# Substitutions in a nanobody against a DUF3768 domain

The nanobody covered a largely helical surface, bordered by loops and strands, on a DUF3768 domain-containing protein from Flavobacteriaceae. Nothing here was measured: the structures were predicted, and each effect came from comparing the computed interfaces.

Target sequence: MNYNTKLLAEQNDMFRKHIGMLEADTIEVKGKYCMTQGVANLTNFQKLDTLIKLWEYNDFSVEEDVYNEHSFGRITLDENKQDILWKIDYFDTNYEYGSEDPSNLNITRRVLTVMLPSEY

Starting nanobody: QVQLVESGGGLVQAGGSLRLSCAASGFWIPGFNMAWFRRAPGKEREFVAAIDGGEDDTFYTDSVKGRFTISRDHAKNTVSLQMNSLRPEDTAVYYCATIPDASHSSYWGQGTRVTVSA

Backbone model:
Amino acid sequence: MNYNTKLLAEQNDMFRKHIGMLEADTIEVKGKYCMTQGVANLTNFQKLDTLIKLWEYNDFSVEEDVYNEHSFGRITLDENKQDILWKIDYFDTNYEYGSEDPSNLNITRRVLTVMLPSEY
Amino acid sequence: QVQLVESGGGLVQAGGSLRLSCAASGFWIPGFNMAWFRRAPGKEREFVAAIDGGEDDTFYTDSVKGRFTISRDHAKNTVSLQMNSLRPEDTAVYYCATIPDASHSSYWGQGTRVTVSA
Repeated sequence: MNYNTKLLAEQNDMFRKHIGMLEADTIEVKGKYCMTQGVANLTNFQKLDTLIKLWEYNDFSVEEDVYNEHSFGRITLDENKQDILWKIDYFDTNYEYGSEDPSNLNITRRVLTVMLPSEY
Repeated sequence: QVQLVESGGGLVQAGGSLRLSCAASGFWIPGFNMAWFRRAPGKEREFVAAIDGGEDDTFYTDSVKGRFTISRDHAKNTVSLQMNSLRPEDTAVYYCATIPDASHSSYWGQGTRVTVSA
């Protein structure tokens, strides 16, 4: 598989850094942000800690980010050492099938999902 | 009409202090997660500090820890950012914002400019 990983990483970083912001509807990288039930049940403090760590995330050494395209990561919350996982998946503009060319923003929509490890 | 208005920016020498203030109209700040962001010339907006709506717990990006303090004044319906030991790399436009939860939209201010000279 031979595509522009650097471009994907830049696009994915832009998308992730706008989670929780109203201006996310105005950036060129389009998609949705989702949380699992386990994450939805966290306290307000833990959810805010999660958002901040997503905005500042820069540890792309995890094995699950195999092609280093910045599409997966692990966060550890300070309060209770709870691990949180996040991932970006690439879809077509209807969110029905996978994108045929993820770096082509005209045909691609992203879904960033925040989840507990048990929900992976 | 919902508005956030930042004030307190200006020119200051390195090592100096400034206090930024963010006043809300059209909503009651104590129930919201509030944050300060900044944008330096030619750079993306970055997170600076946040205060949660429940227990007023605070969060800071690493580069400002120990120098900046975010606080909330319930009586004035404001959030403030006390900035001490300022450095030239703190030069930016600073924005106050709400951080949305399941029920709330994000609101942003127009920004206030801080310039830190060597």

Residues are numbered sequentially along each chain, without an antibody scheme. In the starting model, the binder's Phe47, Phe59 and Ile99 lay along the target helix bearing Leu48, Ile52 and Trp55. The binder's Pro100, Ser106 and Trp108 met the target loop running from Gly20 to Glu23.

Each candidate carried substitutions in the nanobody and was compared with the template, meaning the best design up to that point.

## p.Ile99Asn and p.Ser106Arg

Together, these CDR3 substitutions had a strongly negative predicted effect. In the template, Ile99 rested against the target's Leu48 and Trp55, and Ser106 against its Leu22. The candidate could not be placed reliably. A polar amide may suit that hydrophobic patch poorly, but the arginine could also have contributed.

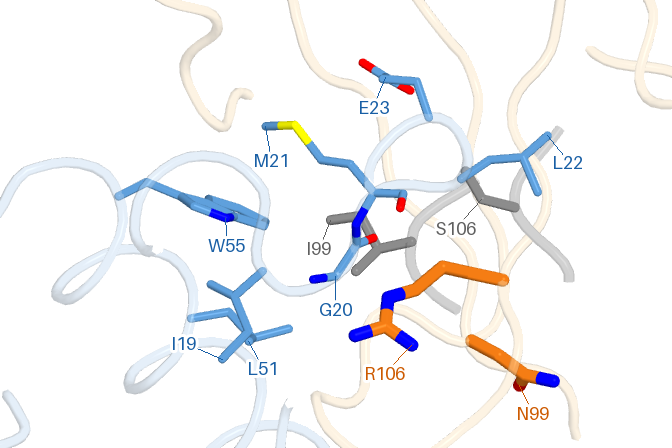
The p.Ile99Asn and p.Ser106Arg sites, with old side chains in gray, new ones in orange and target residues, including Leu22 and Trp55, in blue. Throughout, dashed lines are the polar contacts of just the one model drawn; a bond that most other predictions lack is treated as absent in the text.

## p.Ile99Glu and p.Ser106Arg

Pairing the same arginine with glutamate at position 99 was predicted to impair binding severely. No dependable pose emerged. Burying a charge beside the target's Leu48 and Trp55 would probably be costly, although the shared arginine left the cause unresolved.

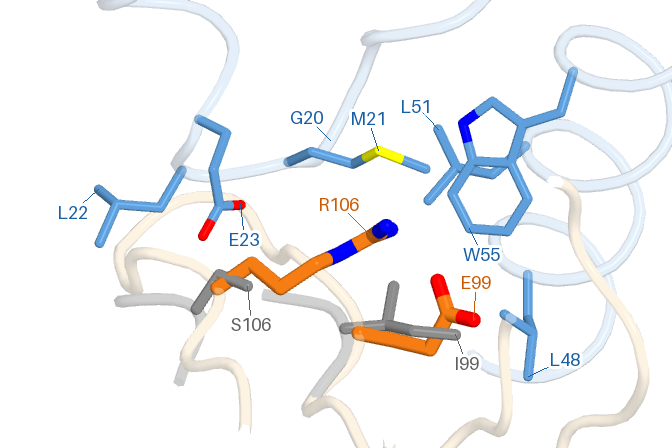
The p.Ile99Glu and p.Ser106Arg candidate laid onto the earlier pose, near target Leu22, Leu48 and Trp55.

## p.Pro100Thr

Threonine at this CDR3 position was predicted to improve binding. Proline had simply rested against the target's Gly20, whereas threonine hydrogen-bonded to it, including backbone to backbone. The binder's Ser106 also gained a hydrogen bond to that glycine's backbone. Proline lacks a backbone NH, so replacing it plausibly helped CDR3 pair with the target loop. This candidate became the template.

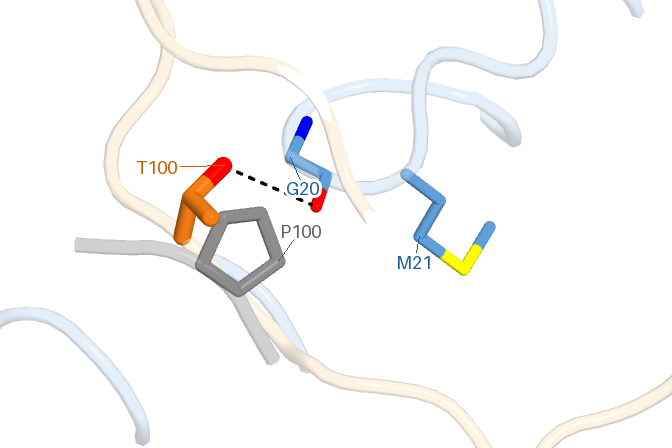
The p.Pro100Thr site beside target Gly20 and Met21.

## p.Asp57Tyr

The predicted effect of tyrosine at this CDR2 position was roughly neutral, and the template was kept. Both side chains lay against the target's Phe45, so the aromatic ring found no additional partner.

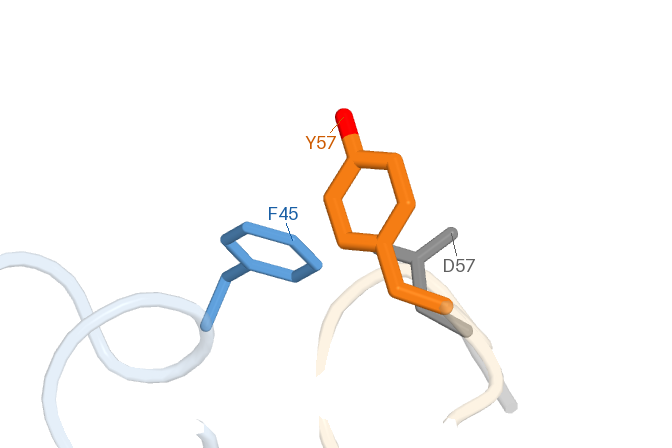
The p.Asp57Tyr site beside target Phe45.

## p.Asp57Gly and p.Phe59Asp

This CDR2 pair was predicted to impair binding greatly. Asp57 had touched the target's Phe45, while Phe59 had spanned its Phe45, Leu48, Asp49 and Ile52. The new pose was uncertain, but exchanging a broad ring for a negative charge near the target's Asp49 may have been part of the cost.

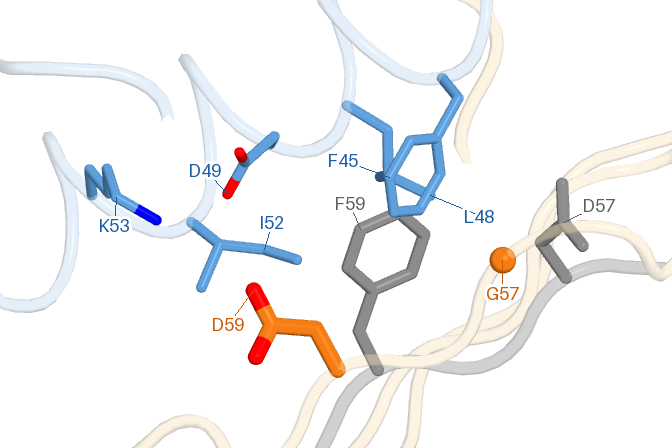
The p.Asp57Gly and p.Phe59Asp sites with target Phe45, Leu48, Asp49 and Ile52.

## p.Asn33Tyr and p.Asp101Ile

A strongly negative predicted effect followed these changes in CDR1 and CDR3. Asn33 had hydrogen-bonded to the target's Asn44 and contacted its Leu48, while Asp101 had only grazed its Gly20 and Met35. Tyrosine may have been too large for the asparagine's place, though there was no trustworthy pose to check.

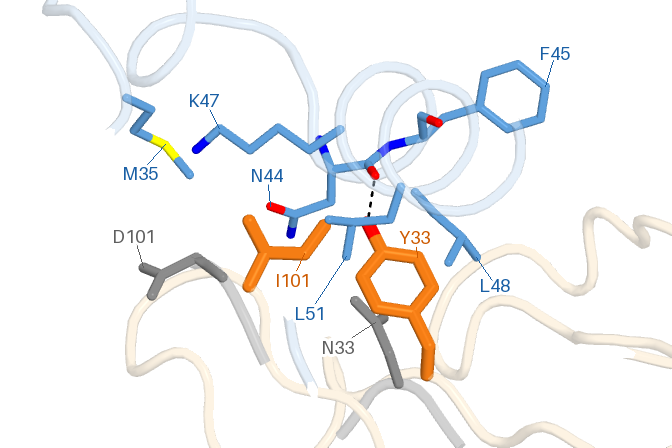
The p.Asn33Tyr and p.Asp101Ile sites with target Met35, Asn44, Lys47 and Leu48.

## p.Asn33Leu and p.Thr100Gln

Leucine in CDR1 with glutamine in CDR3 was predicted to impair binding sharply. Both replaced residues had made hydrogen bonds, Asn33 to the target's Asn44 and Thr100 to its Gly20. The candidate's placement was unresolved. Leucine's side chain cannot hydrogen-bond, and glutamine's extra length may have fitted poorly.

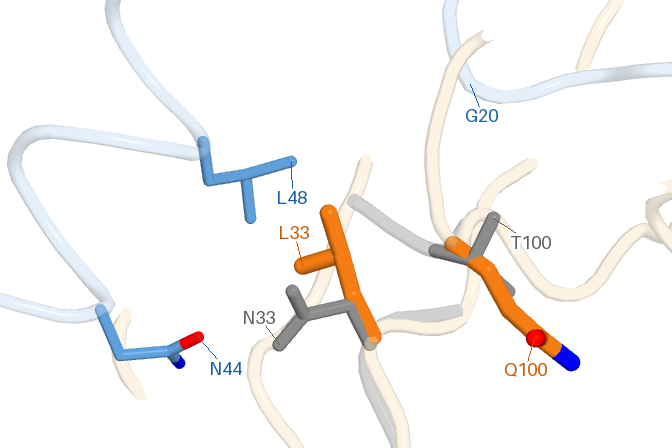
The p.Asn33Leu and p.Thr100Gln candidate laid onto the earlier pose, near target Gly20, Asn44 and Leu48.

## p.Ser105Ala and p.Ser106Arg

For these CDR3 neighbors, the predicted effect was negative. Position 105 brushed the target's Leu22 both before and after. Ser106 had bonded to the backbone of the target's Gly20 and touched its Met21, whereas arginine held no consistent contact. That loss seemed the likelier cause, although neither substitution was tested alone.

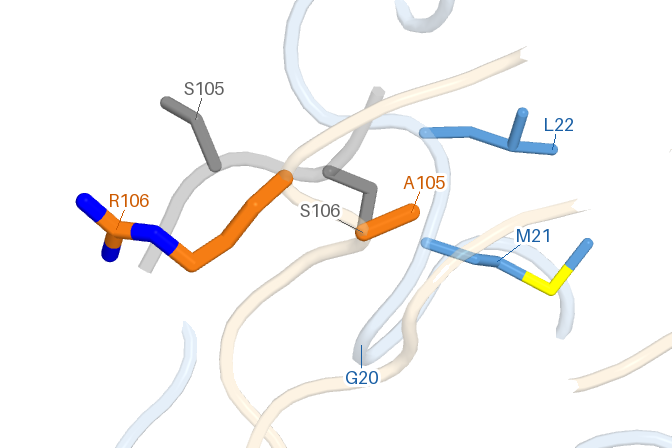
The p.Ser105Ala and p.Ser106Arg sites beside target Gly20, Met21 and Leu22.

## p.Gly53Thr and p.Phe59Pro

The predicted effect of this CDR2 pair was strongly negative. Gly53 had scarcely reached the target's Asn44, while Phe59 had covered part of its helix. No reliable complex was obtained. Proline would remove the aromatic surface and could distort the backbone, and threonine might restrict a turn that glycine allowed.

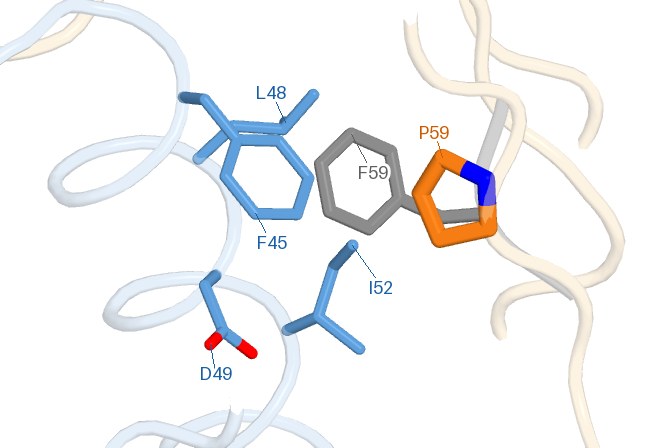
The p.Phe59Pro site with target Phe45, Leu48, Asp49 and Ile52.

## p.Phe59Leu

Leucine alone at position 59 was predicted to impair binding. It still reached the target's Phe45, Leu48, Asp49 and Ile52, and the binder's Asp52 now touched that phenylalanine too. The binder's Ser106 exchanged its contact with target Met21 for a hydrogen bond to the Leu22 backbone. These contacts did not clearly explain the decline, though a flat ring may cover the helix better.

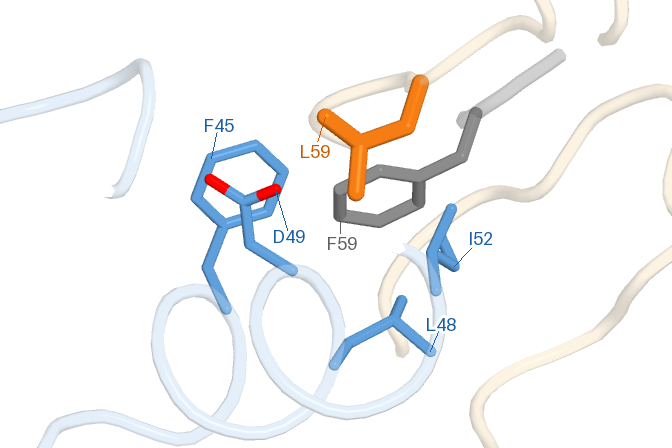
The p.Phe59Leu site with target Phe45, Leu48, Asp49 and Ile52.

## p.Ser106Tyr

This single CDR3 substitution had a large negative predicted effect. Serine had sat against the target's Met21 while bonding to its Gly20 backbone, and with tyrosine the nanobody had no credible placement. A bulky ring probably could not fit so close to the loop.

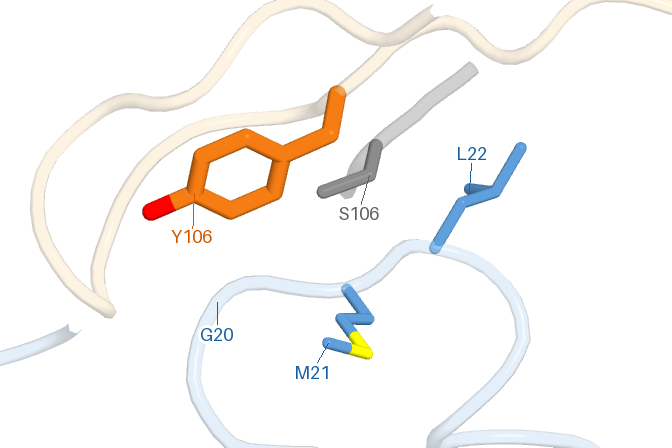
The p.Ser106Tyr site beside target Gly20, Met21 and Leu22.

## p.His104Arg

Arginine at this CDR3 position left predicted binding essentially unchanged and was not carried forward. Like histidine, it only skimmed the target's Leu22, and its charge found no partner on the target.

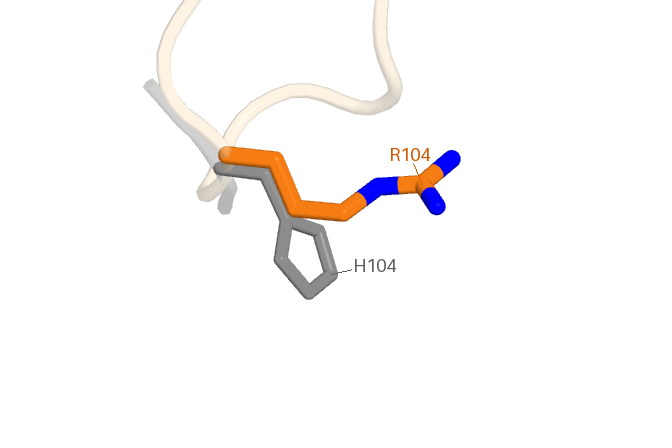
The p.His104Arg site, with no target residue near enough to be drawn.

## p.Ala50Arg and p.Ala102Ser

Replacing these alanines in CDR2 and CDR3 was predicted to impair binding severely. Ala50 had lightly touched the target's Leu48 and Ile52, and Ala102 had rested on its Tyr33. The new contacts could not be assigned, but a long, charged arginine may have crowded the hydrophobic helix face.

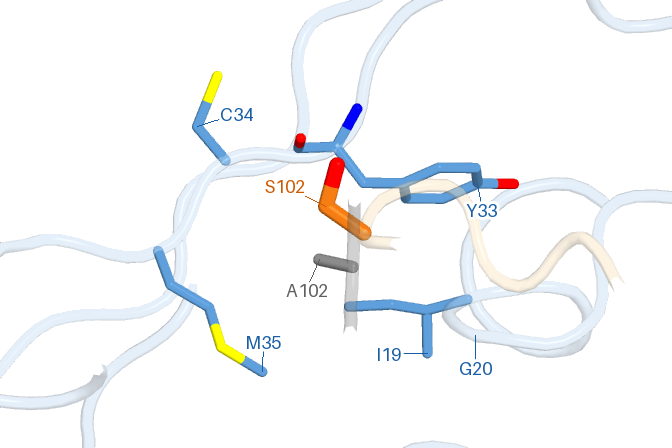
The p.Ala102Ser site, with the candidate laid onto the earlier pose, near target Tyr33, Cys34 and Met35.

## p.Asn33Met and p.Phe59Tyr

These CDR1 and CDR2 substitutions gave a strongly negative predicted effect. The pose was too uncertain to interpret. Methionine would be expected to lose the hydrogen bond to the target's Asn44, while tyrosine would add a hydroxyl to the ring lying against its Leu48 and Ile52. Either could have been responsible.

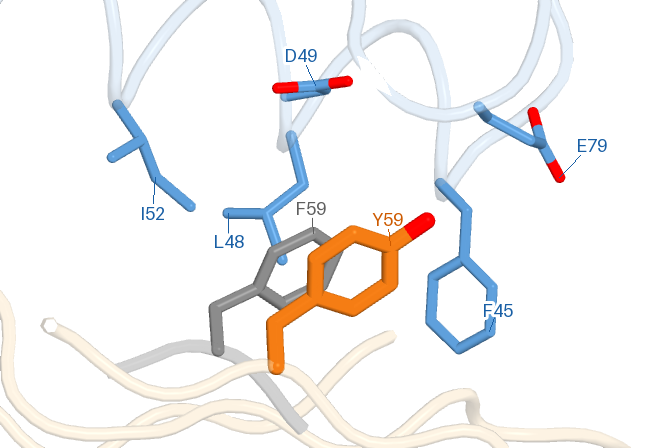
The p.Phe59Tyr site with target Phe45, Leu48, Asp49, Ile52 and Glu79.

## p.Gly54Ser and p.Ile99Tyr

Serine in CDR2 with tyrosine in CDR3 was predicted to impair binding greatly. Gly54 had made only glancing contact with the target's Asn44, whereas Ile99 had nestled against its Leu48 and Trp55. No convincing arrangement emerged, perhaps because tyrosine overfilled the isoleucine's space.

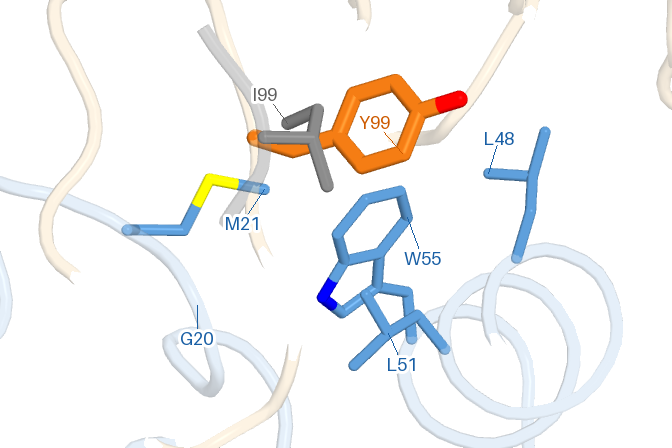
The p.Ile99Tyr site with target Leu48, Leu51 and Trp55.

## p.Ala102Ser and p.Ser106Asn

This CDR3 pair had a negative predicted effect. Ser102 did not maintain alanine's contact with the target's Tyr33. Asn106 kept the hydrogen bond to the target's Gly20 but lost touch with its Met21, suggesting that preserving the bond could not make up for reduced packing.

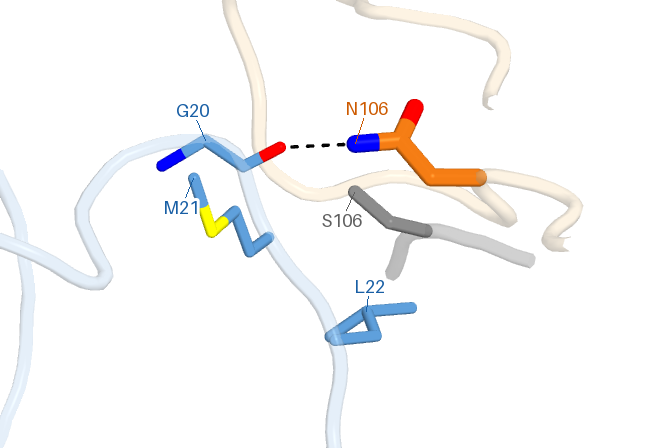
The p.Ser106Asn site beside target Gly20, Met21 and Leu22.

## p.Asp57Arg and p.Ala102Asp

The predicted effect of these CDR2 and CDR3 substitutions was positive. Arg57 retained the contact with the target's Phe45 and added a salt bridge to its Glu79. Asp102 gave up alanine's contact with the target's Tyr33 and found no stable replacement. The new charge pair was therefore the more plausible source of the gain, though the substitutions were not separated. Both entered the template.

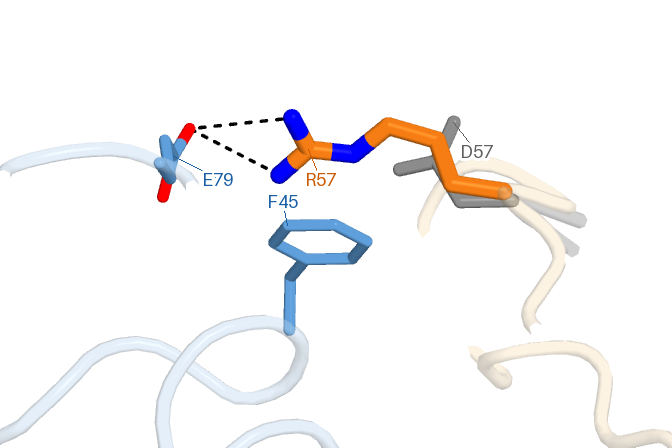
The p.Asp57Arg site with target Phe45 and Glu79.

## p.Asp101Val and p.His104Tyr

Together, these CDR3 substitutions were predicted to improve binding greatly. In the current template, Asp101 touched the target's Met35 and formed a salt bridge with its Lys47. Valine instead lay against the target's Lys47, Leu48 and Leu51. Where His104 had hardly reached the target's Leu22, tyrosine settled among its Ile19, Tyr33, Cys34, Met35 and Leu51.

In the binder's framework, Arg39 gained a salt bridge to target Asp25, and Arg45 traded one with target Glu23 for contacts with Met21 and Ala24. The binder's Ser106 lost contact with target Met21. Burying more hydrophobic surface probably drove the gain, but neither substitution could be credited alone. Both were carried forward.

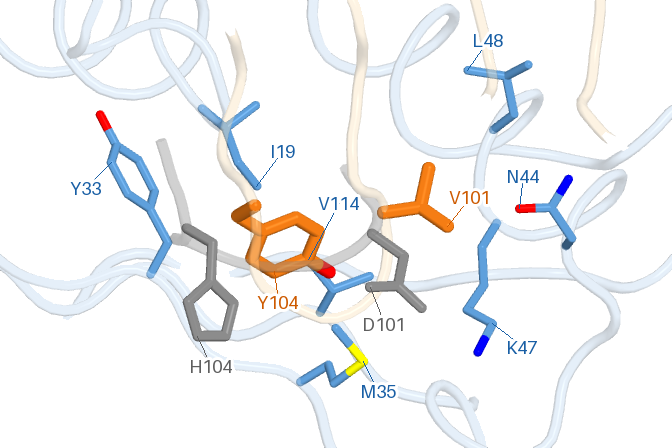
The p.Asp101Val and p.His104Tyr sites, with the old binder laid onto the new pose, near target Ile19, Tyr33, Met35, Lys47 and Leu48.

## p.Arg57Ser

Shortening this CDR2 side chain to serine was predicted to impair binding, so the template stood. Serine still touched the target's Phe45, but the salt bridge to its Glu79 disappeared. The recent contact changes at the binder's Arg39 and Arg45 also reversed, while its Ser106 and Trp108 picked up contacts with target Leu22. This isolated change supported a role for arginine's charge and reach.

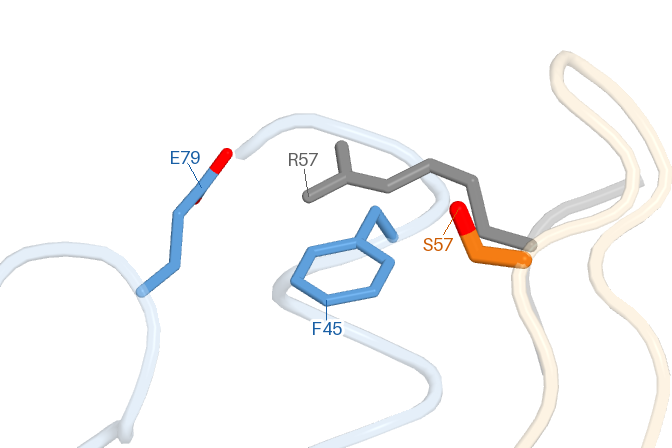
The p.Arg57Ser site with target Phe45 and Glu79.

## What the predictions favored on this target

The best design carried p.Asp57Arg, p.Pro100Thr, p.Asp101Val, p.Ala102Asp and p.His104Tyr. Its interface was modelled with confidence, and it was predicted to bind far better than the starting nanobody.

Final nanobody: QVQLVESGGGLVQAGGSLRLSCAASGFWIPGFNMAWFRRAPGKEREFVAAIDGGEDRTFYTDSVKGRFTISRDHAKNTVSLQMNSLRPEDTAVYYCATITVDSYSSYWGQGTRVTVSA

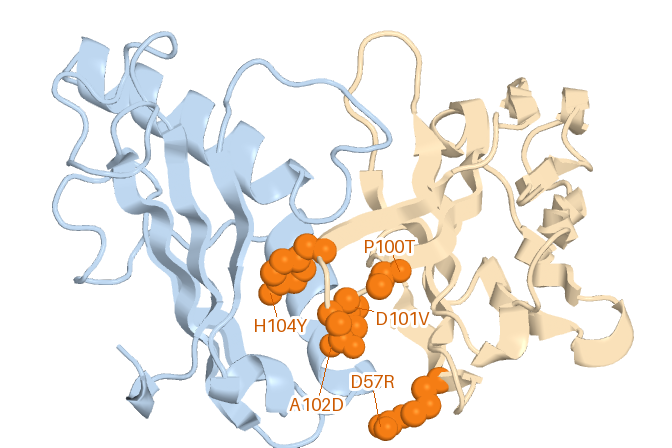
The whole final complex, with the target in pale blue, the binder in pale orange and side chains that differ from the start as orange spheres.

The predictions favored hydrophobic coverage of the target's helix, with the binder's Phe59 across Phe45, Leu48 and Ile52, and its Phe37, Phe47 and Ile99 against Trp55. They also favored a compact nonpolar Val101 together with an aromatic Tyr104, which extended that coverage to the target's Tyr33 and Met35.

Beside the target's Gly20, the preferred binder residues were the small hydrogen-bonding Thr100 and Ser106. A long, positive side chain at binder position 57 suited the target's Glu79. In the final model, the binder's Asp102 also paired with target Lys47, and its Asn33 kept the hydrogen bond to target Asn44.

On the binder, the predictions argued against proline at 100, bulk at 106, leucine in place of the ring at 59 and serine in place of arginine at 57. Every candidate that replaced Asn33, Ala50 or Ile99 also fared far worse, but each carried a second substitution, so the case for preserving those residues was less direct.